The surface this binder covers is a patch of strands and neighboring loops on an FHA domain-containing protein from Actinoplanes. It mixes aromatic and aliphatic side chains with charged ones and glycine-containing turns.

Target sequence: MNDQFRSPGGAPTTRPNPGATLRPIGTGESFELVVNEPLKLGRGSDNPKISRMLSPFTDVGREHALVILDNSGCVVVTDLDAANGTWVGGERMTSRSSRTVRLPAKLRLGKECFLTLVENPVGPVTDAS

The starting design is a helical minibinder of 63 residues: MSALRRRFERIEREFRSSGDRSRATLRRYLRALRRALSSAWAEGDDEAFDLFARLYDEVVRSL

Every structure and every effect on binding here is a computed judgment of a modelled interface, not a measurement.

At the start, the binder's helix 2 sets L37 against target F114, and W41 against target W87, G89, K106, L107, R108 and F114. On helix 3, F49 touches target I25, K106 and F114, while D46 and D50 form salt bridges with that same lysine. Binder A53 and Y56 rest on target I25, with Y56 also reaching target G26. Each variant edits the incumbent, the best binder so far, and is compared with it.

## Variant 1: positions 37 and 49

Q: What do L37W and F49I do together?

A: Computed binding goes down sharply. Both original residues touch target F114; one grows and the other loses its ring. The variant has no reliable placement on the target, so neither edit can be singled out.

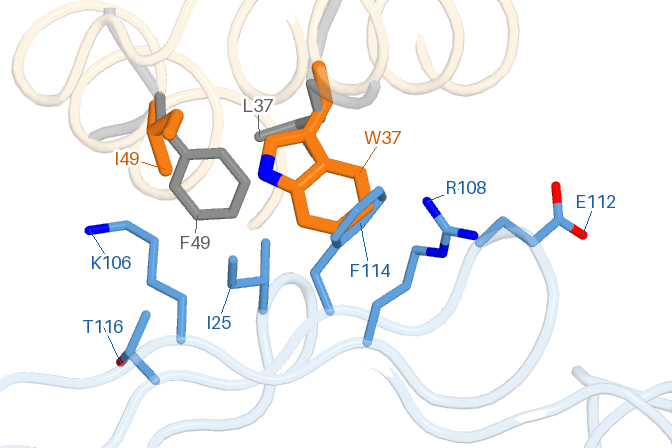
L37W and F49I, laid onto the earlier pose near target I25, K106 and F114, with old side chains gray, new ones orange and target residues blue. Throughout, dashed lines are the polar contacts of just the one model drawn; some don't hold up in repeat predictions, and the text doesn't count them.

## Variant 2: positions 41 and 49

Q: How do W41L and F49M fare?

A: The pair underperforms in silico, and its binding mode is uncertain. Leucine and methionine remain hydrophobic, but may be unable to replace the broad faces that two aromatic rings present around target K106 and F114.

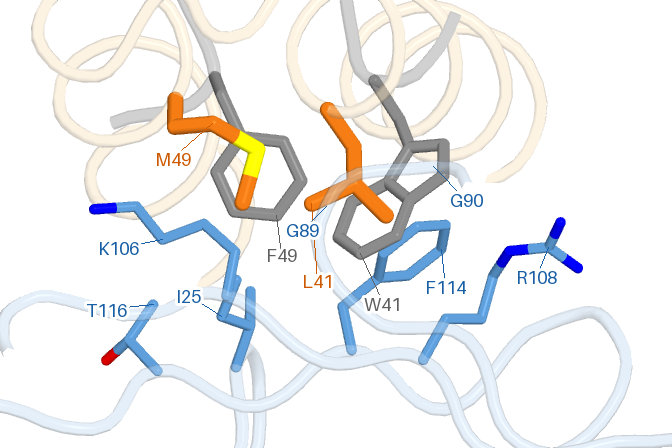
W41L and F49M near target K106, R108 and F114.

## Variant 3: positions 38 and 57

Q: What about S38A with D57N?

A: This variant is predicted to bind worse. Binder S38 only grazes target F114, and D57 grazes target G26 and T27. No dependable complex emerges, and such faint contacts do not explain the loss.

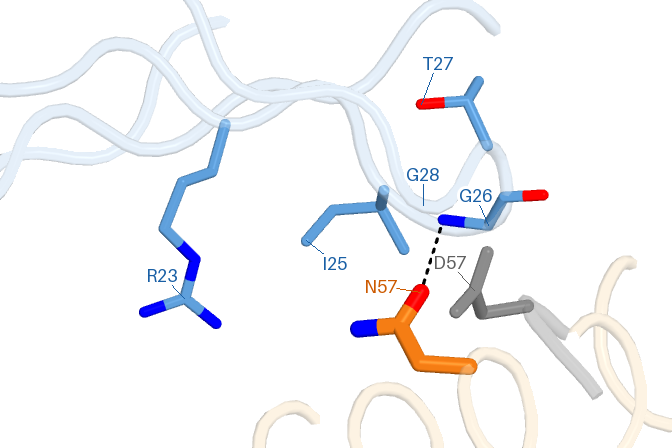
D57N near target I25, G26 and T27.

## Variant 4: positions 38 and 49

Q: What follows from S38M and F49Q?

A: They are computed to be strongly unfavorable, with no clear docking arrangement. Glutamine puts a polar amide where a ring met target I25 and F114, a plausible cost, though the bulkier residue at binder position 38 may contribute.

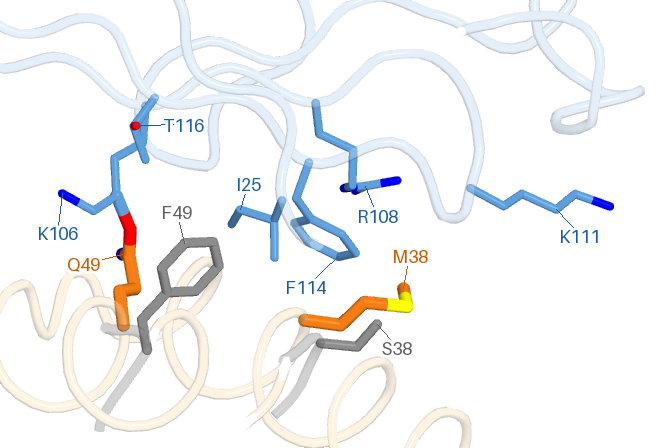
F49Q and S38M near target I25, K111 and F114.

## Variant 5: positions 56 and 60

Q: How does the binder respond to Y56T and V60A?

A: Computed binding goes up substantially. Binder T56 keeps the contact with target I25 but gives up G26, while A60 settles against that glycine, which valine only brushed. Smaller side chains may let helix 3 sit closer to the loop. Both edits enter the incumbent.

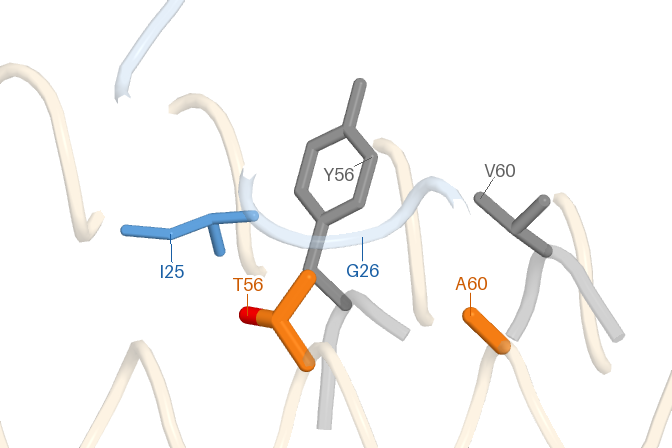
Y56T and V60A beside target I25 and G26.

## Variant 6: positions 46 and 49

Q: What happens with D46Y and F49V?

A: They are predicted to impair binding severely, and the pose becomes uncertain. In this incumbent, D46 only skims target K106, whereas F49 lies against target I25, K106 and F114. Valine probably cannot span that space, although the added tyrosine could also interfere.

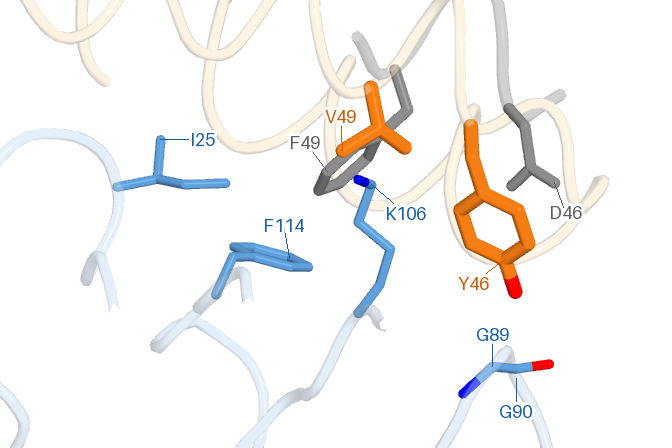
F49V and D46Y near target I25, K106 and F114.

## Variant 7: positions 50 and 53

Q: What is the effect of D50L with A53V?

A: The variant underperforms in silico. Binder V53 touches target I25 just as alanine did, but L50 loses the salt bridge to target K106 and finds no lasting partner. The missing charge pair is the likelier cause.

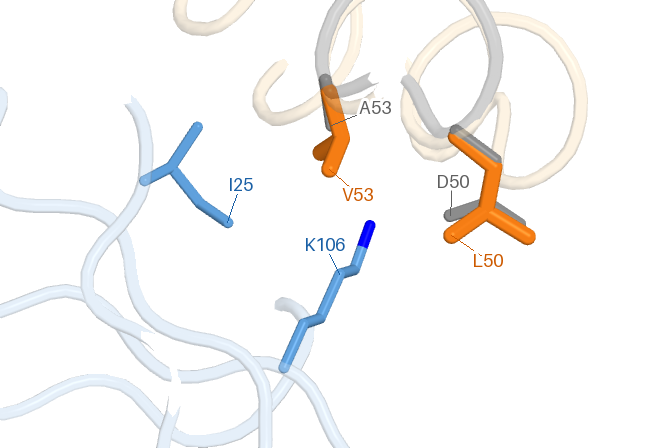
A53V and D50L beside target I25 and K106.

## Variant 8: position 49

Q: What does F49M do by itself?

A: It is predicted to bind much worse. Methionine still reaches target K106 but no longer meets target I25 or F114. This isolated edit suggests that the ring links those hydrophobic residues in a way a slender chain cannot, consistent with the earlier replacements here.

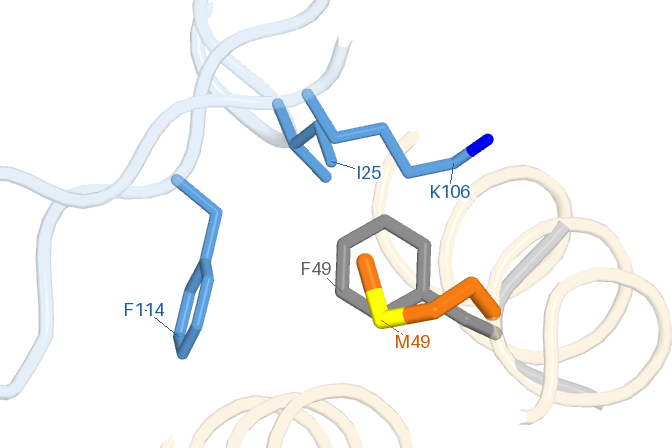
F49M among target I25, K106 and F114.

## Variant 9: positions 53 and 56

Q: How do A53V and T56Y compare with the incumbent?

A: Computed binding drops steeply. Binder V53 stays on target I25, but Y56 trades that residue for target G26. Elsewhere, binder F49 loses target I25 and A60 loses target G26, as though the added bulk props helix 3 away from the loop.

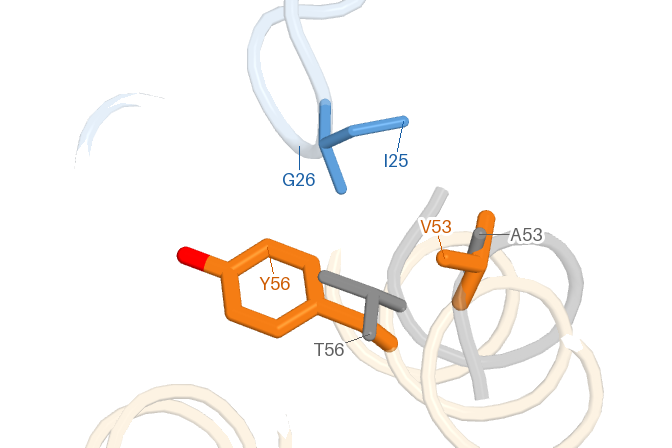
T56Y and A53V beside target I25 and G26.

## Variant 10: position 57

Q: What about D57N alone?

A: It is predicted to improve binding. Asparagine keeps aspartate's hydrogen bond to the backbone of target G26 and adds contact with target I25. A neutral amide may sit more easily beside that hydrophobic side chain. The edit is carried forward; its poorer showing in variant 3 came with S38A and a different background.

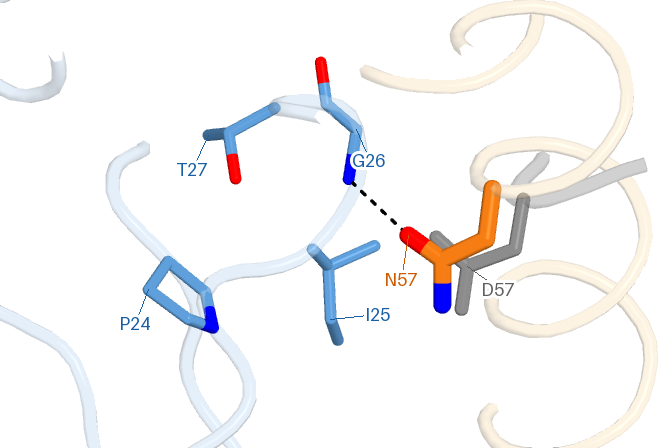
D57N beside target I25 and G26.

## Variant 11: positions 37 and 50

Q: Where do L37W and D50T lead?

A: The combination is computed to be highly unfavorable and yields no trustworthy complex. Tryptophan may crowd target F114, and threonine cannot form a salt bridge with target K106. Either could be responsible.

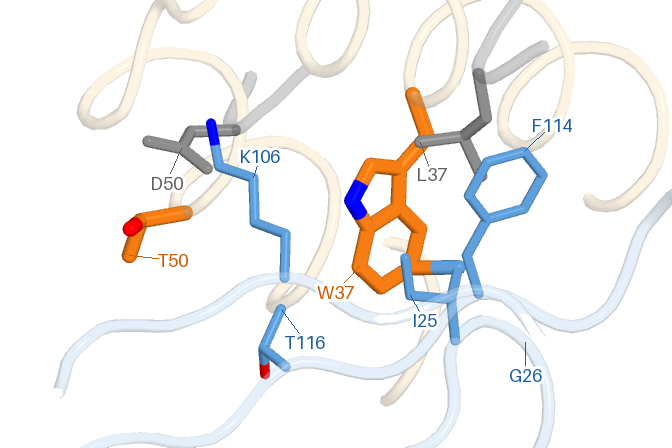
L37W and D50T near target K106 and F114.

## Variant 12: positions 37 and 56

Q: What comes of L37M with T56Y?

A: This variant underperforms badly in silico. Binder M37 keeps target F114 and adds I25, and binder R34 gains contact with target E112. However, Y56 again touches target G26 instead of I25. Tyrosine is the common suspect here and in variant 9, though it is never tested alone.

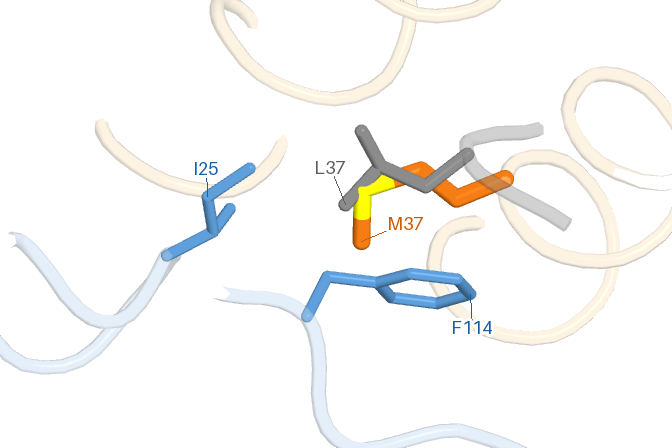
L37M beside target I25 and F114.

## Variant 13: positions 5 and 56

Q: How do R5E and T56A affect the design?

A: It is predicted to bind better. Binder position 5, on helix 1, has no persistent target contact either way, and A56 only brushes target I25 and G26. The gains appear elsewhere: binder A60 reaches target T27, and R34 lies against target E112 and hydrogen-bonds to its backbone. Alanine may allow a closer fit, but the charge reversal could also matter. The incumbent takes both edits.

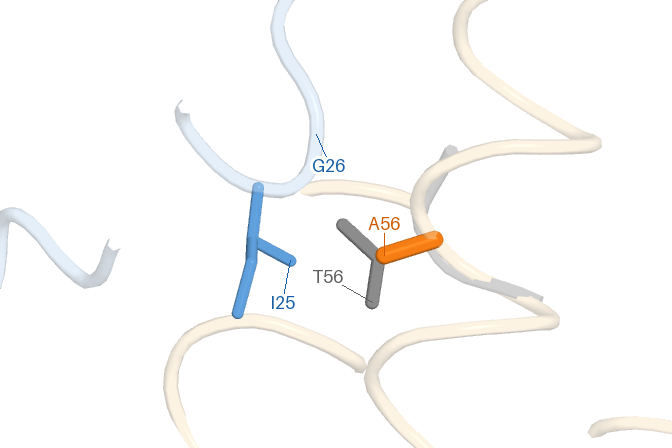
T56A beside target I25 and G26.

## Variant 14: positions 57 and 61

Q: What do N57Q and R61K bring?

A: Computed binding goes down. Binder Q57 keeps its contacts with target I25 and G26 and adds backbone hydrogen bonds to target P24, T27 and G28. Binder K61 grazes target G28, where arginine had no steady partner. Yet binder R34 loses its bonds to the backbone of target I25, G26 and E112, which may outweigh the local gains.

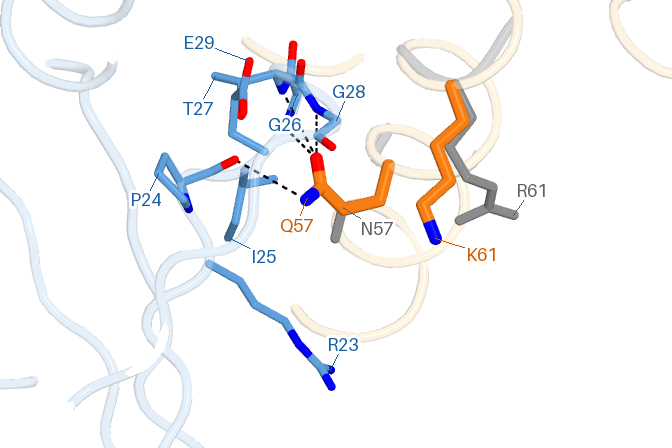
N57Q and R61K along target P24 through G28.

## Variant 15: position 38

Q: What does S38R do?

A: Predicted binding is essentially unchanged. Serine lightly touches target K111, E112 and F114. Arginine presses against the latter two and forms a salt bridge with E112, but also approaches the positive K111. Attraction and repulsion may cancel, and the incumbent keeps serine.

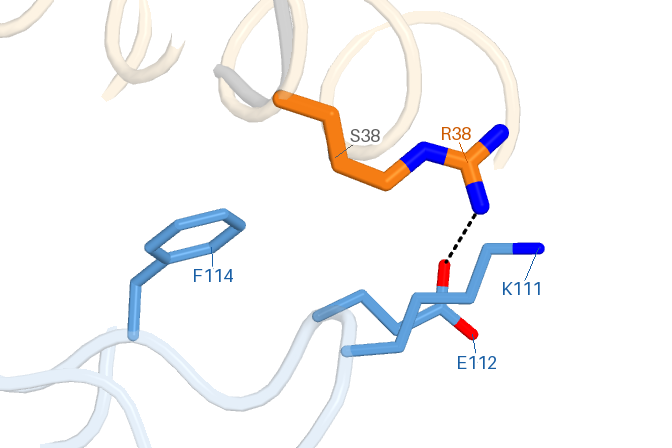
S38R near target K111, E112 and F114.

## Variant 16: position 37

Q: How does L37R fare?

A: It is predicted to impair binding greatly, leaving no convincing pose. Leucine offers target F114 a compact nonpolar partner, while arginine probably forces a long, charged side chain into a sheltered space.

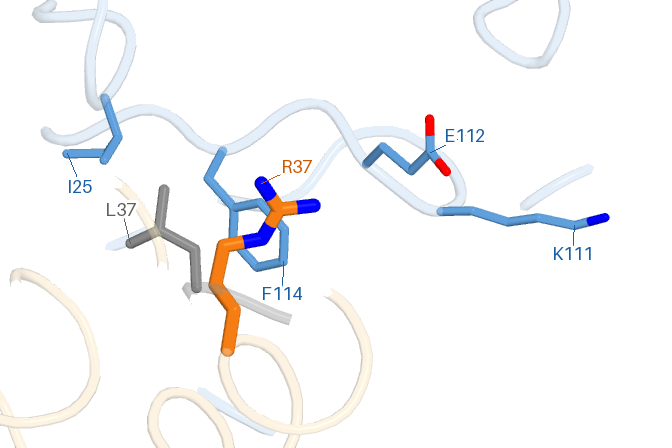
L37R near target I25, E112 and F114.

## Variant 17: position 57

Q: What happens with N57P?

A: The variant is predicted to bind far worse, and its placement is unresolved. Proline cannot donate asparagine's hydrogen bond to target G26, and it may also distort helix 3.

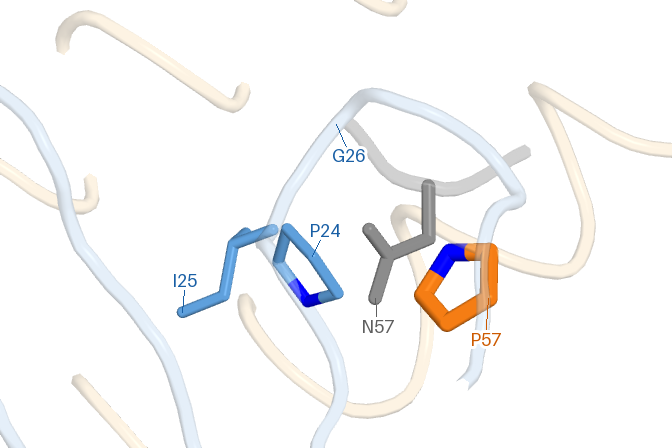
N57P near target P24, I25 and G26.

## Variant 18: position 57

Q: What happens with N57F?

A: Computed binding falls a long way. Phenylalanine touches target G28 but gives up the I25 contact and the G26 hydrogen bond. Binder R34 also loses its backbone bonds to target I25, G26 and E112. A large ring seems poorly suited to this stretch of exposed backbone.

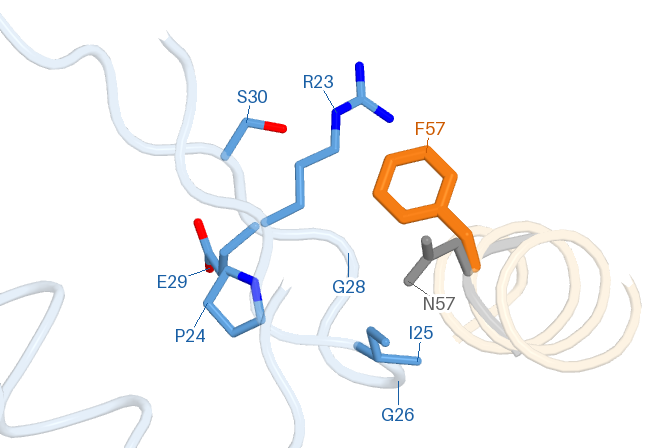
N57F near target I25, G26 and G28.

## What this target wants

The best design overall is variant 13, which carries R5E, Y56A, D57N and V60A. It has a confidently modelled interface and is predicted to bind far better than the start.

Final sequence: MSALERRFERIEREFRSSGDRSRATLRRYLRALRRALSSAWAEGDDEAFDLFARLANEVARSL

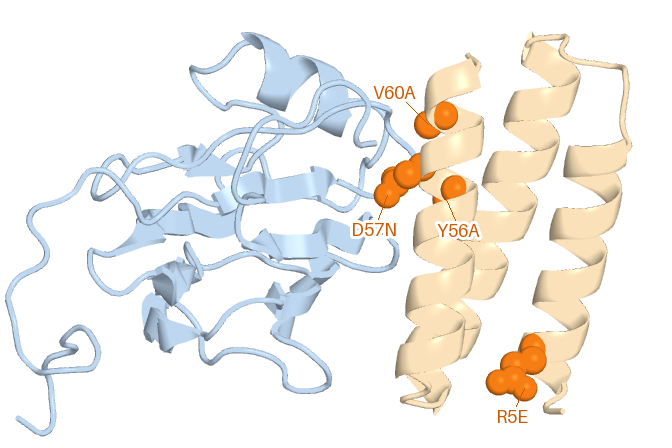
The final complex, with the target pale blue, the binder pale orange and side chains that differ from the start as orange spheres.

The predictions favor a hydrophobic core around target F114 and I25, built from binder L37, W41 and F49. Single edits support phenylalanine over methionine at 49 and leucine over arginine at 37. W41 makes broad contact, though it is only ever changed alongside another residue. Beside this core, acidic binder residues at 46 and 50 pair with target K106.

Along the target loop from I25 to G28, the predictions favor small side chains, with alanine at binder positions 53, 56 and 60, and a short, neutral hydrogen-bond donor, asparagine, at 57. Binder R34 ties the backbone of this loop to that of target E112 and also rests on target F57.

They disfavor losing the ring at binder position 49, arginine at 37, proline or phenylalanine at 57, and probably tyrosine at 56. Extra contacts alone bring no assured gain in predicted binding, particularly when they approach a like charge or come at the expense of R34's backbone bonds.